A phenylalanine set between a glutamate and an aspartate on one helix is the most distinctive residue of this site, putting an oily ring right beside negative charge. It belongs to a TetR/AcrR family transcriptional regulator from Undibacterium, the target of a 65-residue minibinder.

The target sequence, which may cover only one domain, is: MTQTEKHLGRTSKRDLLLDVATDIVARQGLAHLTINALVQESGISKAGVIYHFKTRDDLVAALVERIIEQFDVMQRNRHSQDTNPSVKSTLTELCNDAFDMSDSQRQFLTNMLAAASLYPQLIGPVQKMYGAVYQHMHASGQHGGKAMLLAAAFDGMTLLELLNFYQFTPEQRQSLRSAFEKAISEMPE

The starting binder is: MFFALRYAFRSFFSKNSSRFSRFPRRYLKAVRRRYRESGNPEDYLEVLVEFIREFLEMVEEWLRR

Modelled complex:
Amino acid sequence: MTQTEKHLGRTSKRDLLLDVATDIVARQGLAHLTINALVQESGISKAGVIYHFKTRDDLVAALVERIIEQFDVMQRNRHSQDTNPSVKSTLTELCNDAFDMSDSQRQFLTNMLAAASLYPQLIGPVQKMYGAVYQHMHASGQHGGKAMLLAAAFDGMTLLELLNFYQFTPEQRQSLRSAFEKAISEMPE
Amino acid sequence: MFFALRYAFRSFFSKNSSRFSRFPRRYLKAVRRRYRESGNPEDYLEVLVEFIREFLEMVEEWLRR
Repeated sequence: MTQTEKHLGRTSKRDLLLDVATDIVARQGLAHLTINALVQESGISKAGVIYHFKTRDDLVAALVERIIEQFDVMQRNRHSQDTNPSVKSTLTELCNDAFDMSDSQRQFLTNMLAAASLYPQLIGPVQKMYGAVYQHMHASGQHGGKAMLLAAAFDGMTLLELLNFYQFTPEQRQSLRSAFEKAISEMPE
Repeated sequence: MFFALRYAFRSFFSKNSSRFSRFPRRYLKAVRRRYRESGNPEDYLEVLVEFIREFLEMVEEWLRR
């Protein structure tokens, strides 16, 4: 059994170190991901870090592997889902994700942002994917404008917190959640 | 990550989960092979970039239908 399949939540020091590594890459870029930076940011001794990752290359390889494994786990965990979700049901799920995000989902999203920010050749594909998503919502009918509005609002909220321009309080999050839920409930199936 | 990626992930895997069950495993094997065989560990970063690019292209193609 691999370490990643056995360790849920309160897991190994290795997983904690990879969480810290993901944060360093997301905030500062891959160039700042070093064994010493990991020691400084994790609070774990250099010997403890080196026990898990002897070199920076070992660390980068482990991070890449974990990103792909997290994708695999998330993919496998969706086997009982609706095979043709409506725009409304999709927005409902995304609202829940935005306000109830699990550590696994947050780590996956952070890993994807970190990877995209480091590889300019991914910008084109990302732009094409965004175009396809917004075009799909726009084409959903007379409520396409509301769908796009809510999507942009979700991204705005996420971007503010990701960039540390603003951190919403729990009360503000509840107000935002209530407003999103009301707007979504008014959409047709 | 941003709404579009989460929307795409949700929509794509709701319809295509069984078809794409092998996609991540192929790249996991590639990372592990490159790490063991290559004297240049940076080669596994190229595997990650191709993984992300292929995923984004599959989602775009699917959403255009």

All structures here are computed, so every effect on binding is a prediction and not a measurement. Mutations are always in the binder, and each candidate is built on the current lead and compared with it.

The first candidate is L45I, in the binder's second helix. The starting design has no reliable placement on the target, so L45 has no contacts to report. With this mutation, binding would probably be unchanged, and the start remains the lead. I45 is modeled against target L30, V60 and Y119, but exchanging similar hydrocarbons appears to settle little.

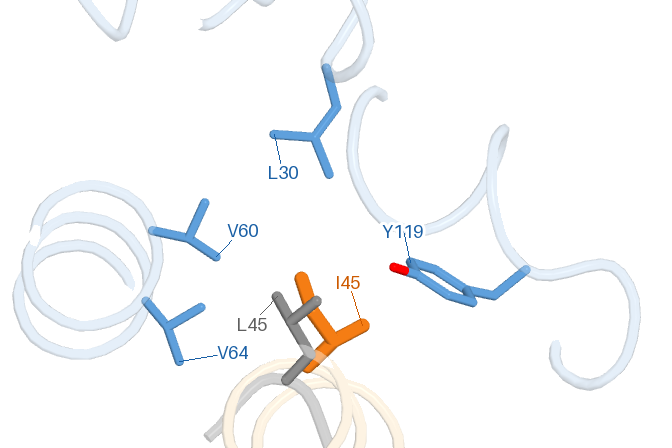
L45I with target L30, V60, V64 and Y119, showing the old side chain in gray, the new one in orange and target residues in blue. The close-ups each come from a single predicted structure, whose polar contacts are dashed; only those that persist from model to model count as bonds in the text.

F3Q/F20L/V31L alters three first-helix residues, again without established partners. Its predicted binding is indistinguishable from the current lead's, and it is set aside. Q3 lies against target F154 and D155, with a backbone hydrogen bond to the latter, while L20 meets target F71 and L31 meets V64 and E65. These contacts bring no evident advantage.

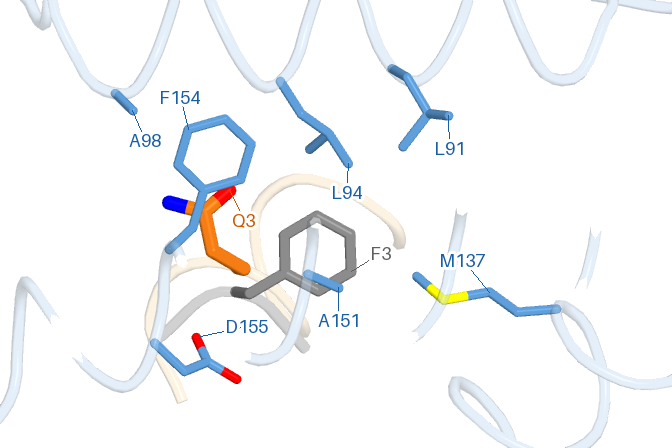
F3Q with target L91, L94, F154 and D155.

P41A replaces a proline, also without known contacts, at the start of the second helix. On assessment, the binder is predicted to far outperform the current lead, and P41A is carried forward. A41 rests against target D57 and V60 and makes a backbone hydrogen bond to D57. Proline lacks an amide hydrogen, so alanine plausibly frees the end of the helix to pair with the aspartate.

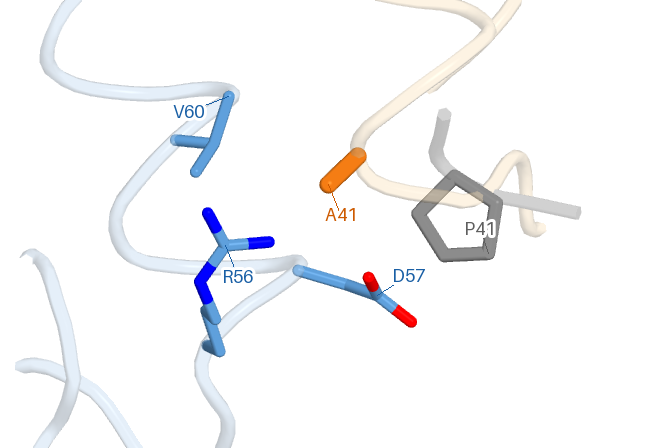
P41A with target R56, D57 and V60.

L48M/I52M/L63I runs along the second helix, where L48 touches target V64 and I67, I52 touches M112 and L122, and L63 touches A132, V133 and H136. If it goes ahead, the current lead is expected to be matched, so the lead stays. M48 keeps only V64 and I63 only A132, while M52 adds target A115. Small hydrophobic gains and losses may cancel.

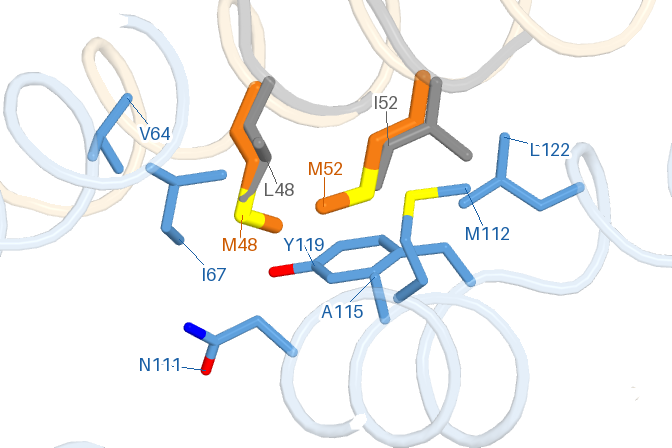
I52M and L48M with target V64, I67, M112, A115 and L122.

I52L alone changes the side chain facing target M112 and L122. The modeled complex suggests no change in binding, and the mutation is not kept. Leucine holds the same partners, so this patch seems tolerant of hydrocarbon shape.

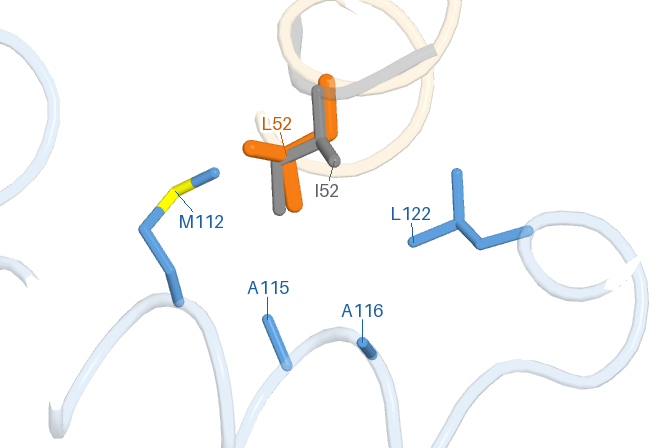
I52L with target M112, A115, A116 and L122.

In Y35K/Y44R/V47I, binder Y35 starts out hydrogen-bonded to target D58 and against A61, Y44 covers D57, V60 and A61, and V47 grazes I68. With these mutations, binding would probably be severely compromised. K35 and I47 have no lasting contact, and R44 keeps only A61. Despite the nearby aspartates, positive charge seems a poor substitute for ring surface, though no mutation is isolated.

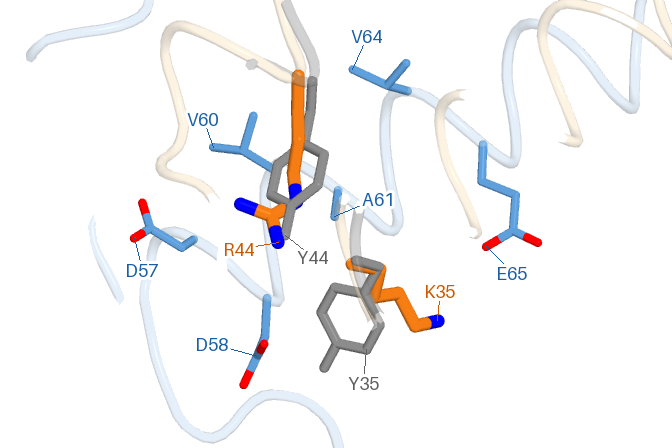
Y44R and Y35K with target D57, D58, V60 and A61.

F3V/A8G/V47A shrinks three side chains. Binder F3 sits among target L91, L94, M137, A151 and F154, its backbone bonded to D155, while A8 brushes M129 and V47 brushes I68. This candidate is flagged as probably much looser than the current lead. It no longer docks convincingly. An underfilled pocket and a helix weakened by glycine are both possible causes.

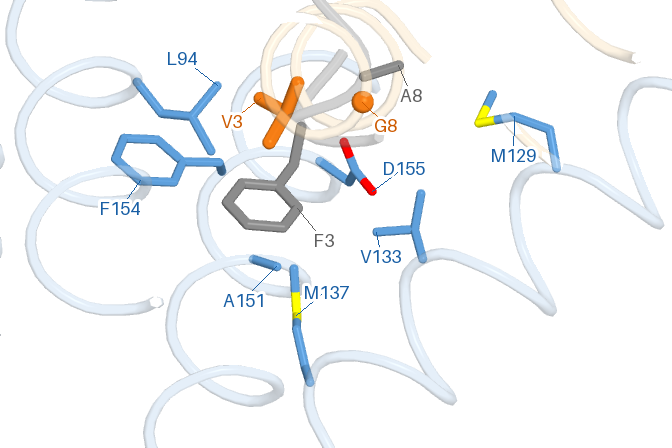
F3V and A8G with target L94, M129, M137, A151 and F154.

Next is A4E/R10Y/L48V. Binder A4 nestles against target M129, Y130 and V133, R10 touches T90 and pairs with E93 near the like-charged R78, and L48 covers V64 and I67. The binder is predicted to underperform the current lead by a wide margin. No dependable complex emerges, so contacts cannot explain the result, although a glutamate in A4's oily surroundings is a reasonable suspect.

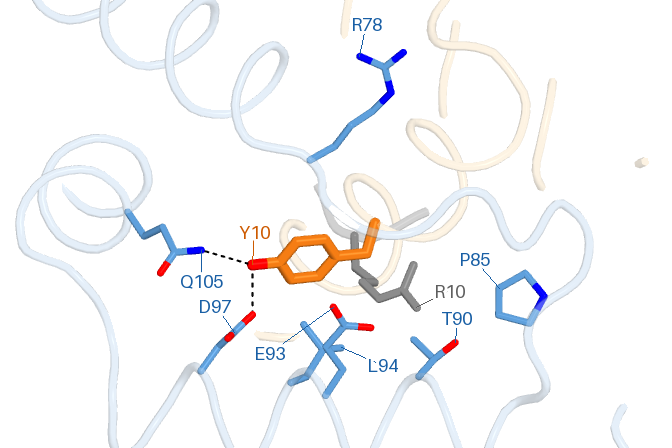
R10Y with target R78, T90, E93 and D97.

A4W/Y35F/F51L enlarges that same alanine, removes the hydroxyl from the tyrosine bonded to target D58, and trims the ring lying on target I68 and F71. If it goes ahead, the current lead is expected to remain much the better binder. L51 keeps its partners, but F35 loses the hydrogen bond. W4 reaches target L94, M137 and A151, while binder F3 loses L91 and M137, which suggests that the tryptophan crowds its neighbor's pocket.

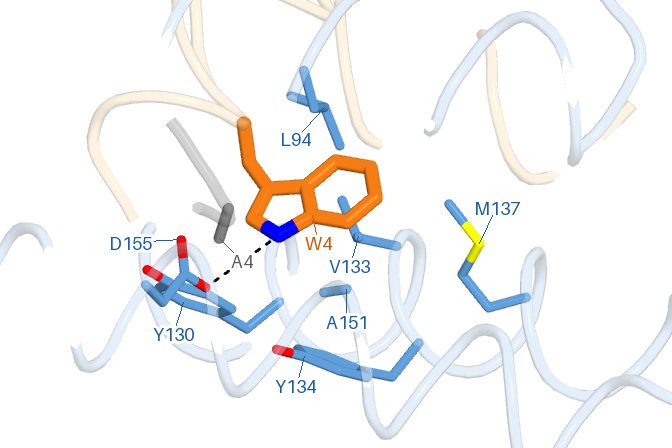
A4W with target L94, Y130, V133, M137 and A151.

F3K/R10K/V49D changes the pocket phenylalanine, the arginine paired with target E93, and a valine against target Y119, Q121 and L122. The model suggests that binding loosens. K3 turns toward target D97 and A98 but keeps the backbone bond to D155, K10 still pairs with E93, and D49 hydrogen-bonds to Y119 while losing Q121 and L122. The new polar contacts probably fail to repay the lost hydrophobic burial.

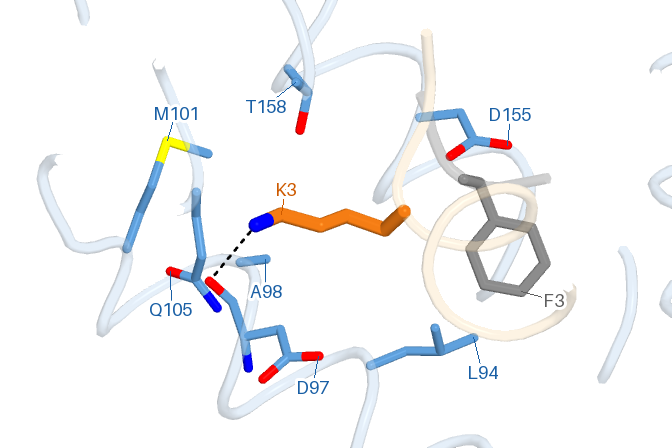
F3K with target L94, D97, A98 and D155.

F13A removes a first-helix ring that touches target F71, Q75 and R78. Binding would probably be unaffected, and the lead is retained. A13 only skims R78, but binder F20 now meets target F71 and may compensate.

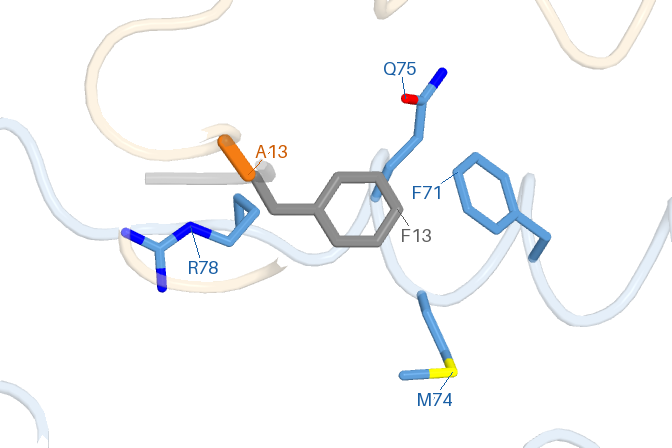
F13A with target F71, M74, Q75 and R78.

P24K/Y44F/I52L involves a first-helix proline against target F71 and D72, the tyrosine over D57, V60 and A61, and the isoleucine on M112 and L122. It is flagged as probably tighter, and all three mutations enter the current lead. K24 lies along target I68 and E69, hydrogen-bonds to the E69 backbone and forms a salt bridge with D72. F44 covers A61 and V64, and L52 adds F71. Lysine suits this acidic stretch and helices better than proline does, but the credit cannot be divided, beyond noting that I52L alone looks neutral.

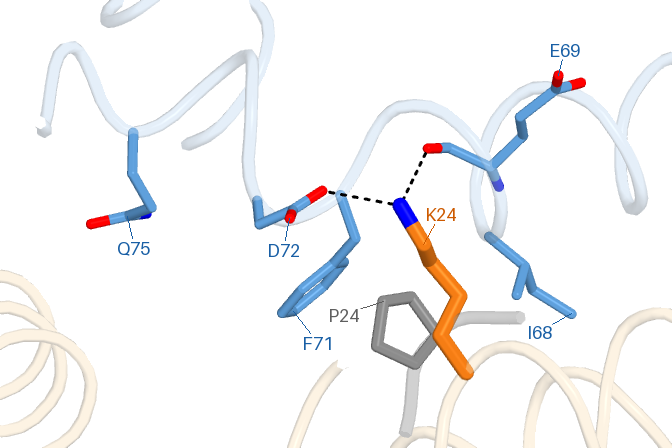
P24K with target I68, E69, F71 and D72.

A41I enlarges the alanine that touches target V60 and bonds through its backbone to D57. This binder is predicted to fall far short of the current lead. I41 still touches D57 but loses the hydrogen bond and V60, and binder L45 also leaves V60. The branched side chain probably holds the helix end away from the target.

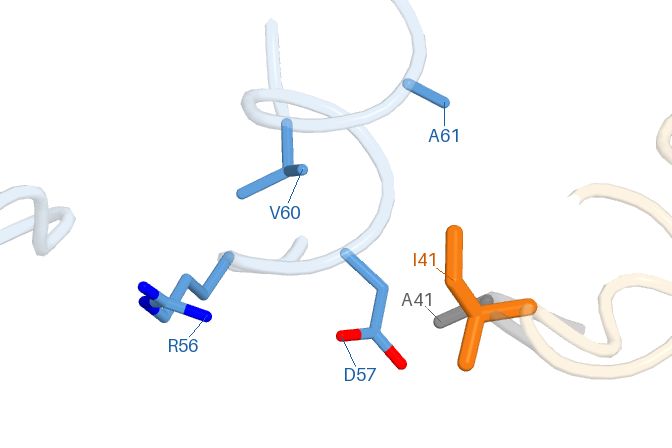
A41I with target R56, D57, V60 and A61.

F20Q/K24F/F44P replaces the ring on target F71 and D72, the lysine paired with D72, and the ring on A61 and V64. If it goes ahead, the current lead is expected to stay far stronger. Q20 shifts to target Q75, F24 touches F71 and D72 without a salt bridge, and P44 meets D57, V60 and A61. Binder Y35 and A41 lose their hydrogen bonds to target D58 and D57, perhaps because proline distorts the second helix.

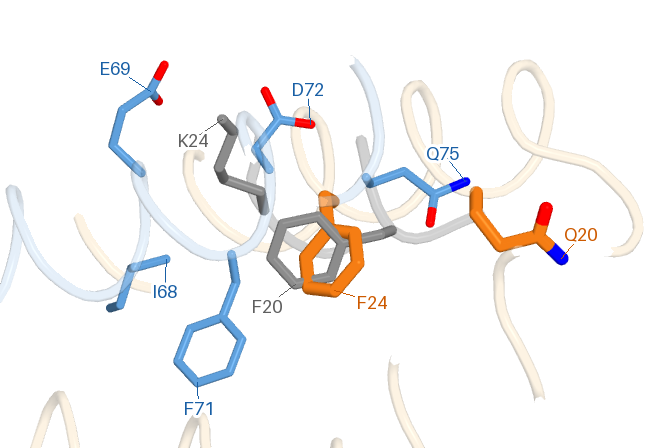
K24F and F20Q with target I68, E69, F71, D72 and Q75.

F13H/F44V/F51D changes three phenylalanines, which respectively touch target D72 and Q75, A61 and V64, and I68 and F71. The modeling suggests much weaker binding. The binder finds no trustworthy position, leaving the cause uncertain. Since F13 seems dispensable in an earlier lead, suspicion falls on the smaller V44 and on D51, a charge aimed at a hydrophobic patch.

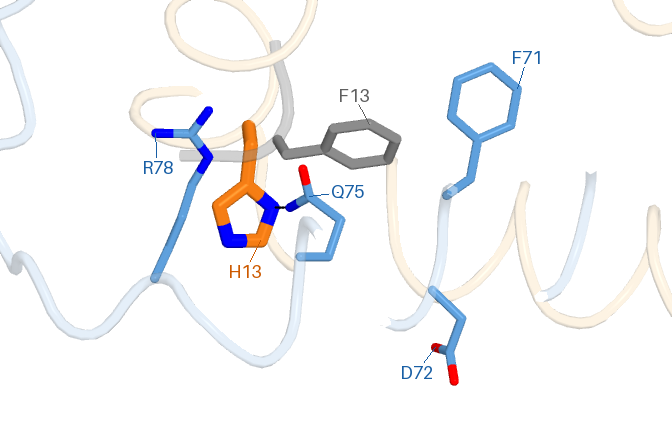
F13H with target F71, D72, Q75 and R78.

L45I/F55M/E60A returns to the second helix, where L45 touches target L30 and V60, F55 touches F71, and E60 lies against K128 and M129. With these mutations, binding would probably improve, and all three join the current lead. I45 adds target Y119, M55 keeps F71, and A60 keeps K128, while binder F9 gains F71 and D72. Other contacts disappear, including those of binder R64, so a subtle reseating is plausible but no single cause stands out.

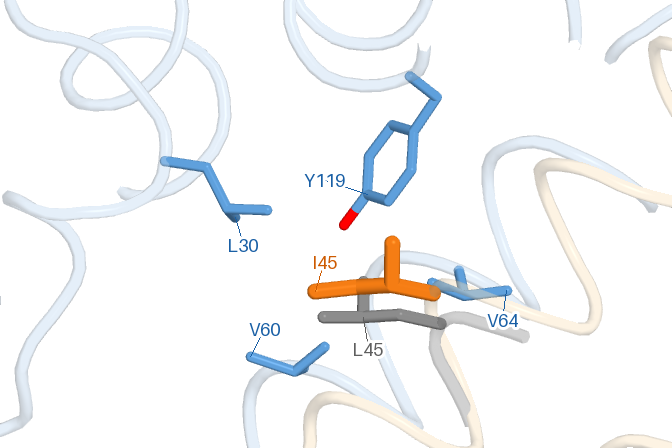
L45I with target L30, V60, V64 and Y119.

R10L changes an arginine that now touches target Q75 and L94 and forms a salt bridge with D97. It is flagged as probably looser, and the lead stays. L10 meets target R78, E93 and L94 but cannot pair with an acid, and binder F9 and F13 slip off target D72. Losing the charge pair is the likely cost.

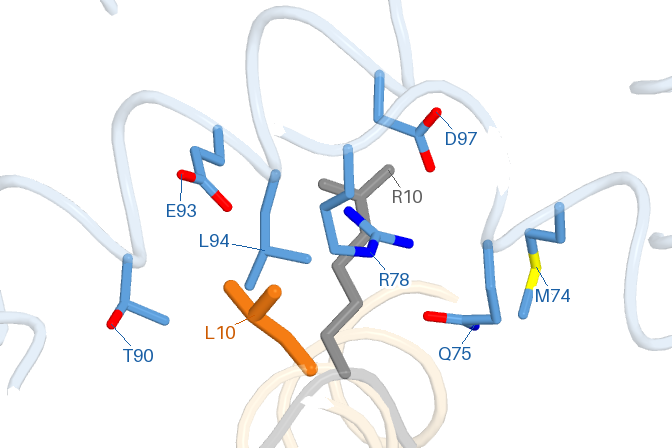
R10L with target R78, E93, L94 and D97.

F3L/N40F/L48V alters the ring among target L91, L94, A151 and F154, a loop asparagine just reaching D57, and the leucine on V64 and I67. The binder is predicted to underperform the current lead badly. F40 gains target V60 and A61, but L3 loses L91, V48 loses I67, and binder R10 parts from D97. The smaller side chains may underfill their sites, although the bulky loop residue could also be responsible.

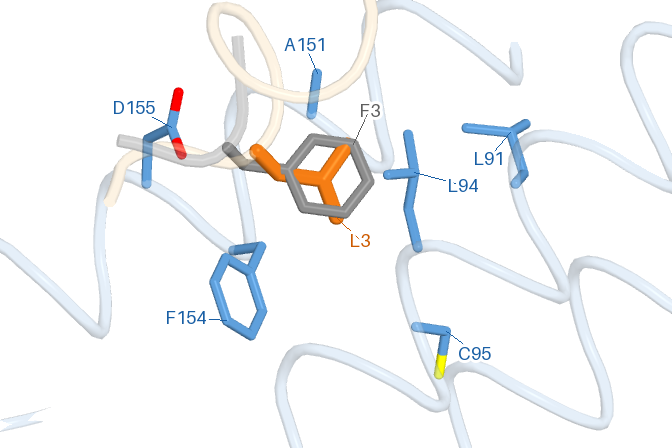
F3L with target L91, L94, A151, F154 and D155.

The best design overall carries P24K/P41A/Y44F/L45I/I52L/F55M/E60A. It has a confidently modeled interface and is predicted to bind far better than the start.

Its sequence is: MFFALRYAFRSFFSKNSSRFSRFKRRYLKAVRRRYRESGNAEDFIEVLVEFLREMLEMVAEWLRR

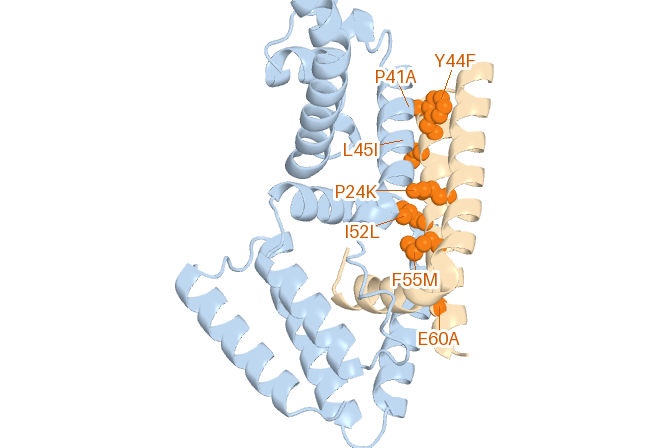
The final complex, with the target in pale blue, the binder in pale orange and side chains that differ from the start as orange spheres.

The predictions favor a binder that covers this target's hydrophobic patches and pairs with the acids at their edges. The clearest evidence, from single mutations, is for a small residue with a free backbone amide at binder position 41, next to target D57, and for arginine over leucine at position 10, near target D97.

Grouped mutations give less certain support to phenylalanine at 3 in the pocket of target L91, L94, A151 and F154, with alanine beside it at 4. They also favor lysine at 24 for target D72 and tyrosine at 35 for target D58. Along the second helix, binder positions 44, 45, 48, 51, 52 and 55 suit substantial hydrophobic side chains facing target V60, V64, I67, I68, F71 and M112, with some freedom of shape at 52. The predictions argue against proline or branched bulk at 41, proline within the second helix, bulk at 4, a smaller residue at 3, and charges pointed into the oily patches.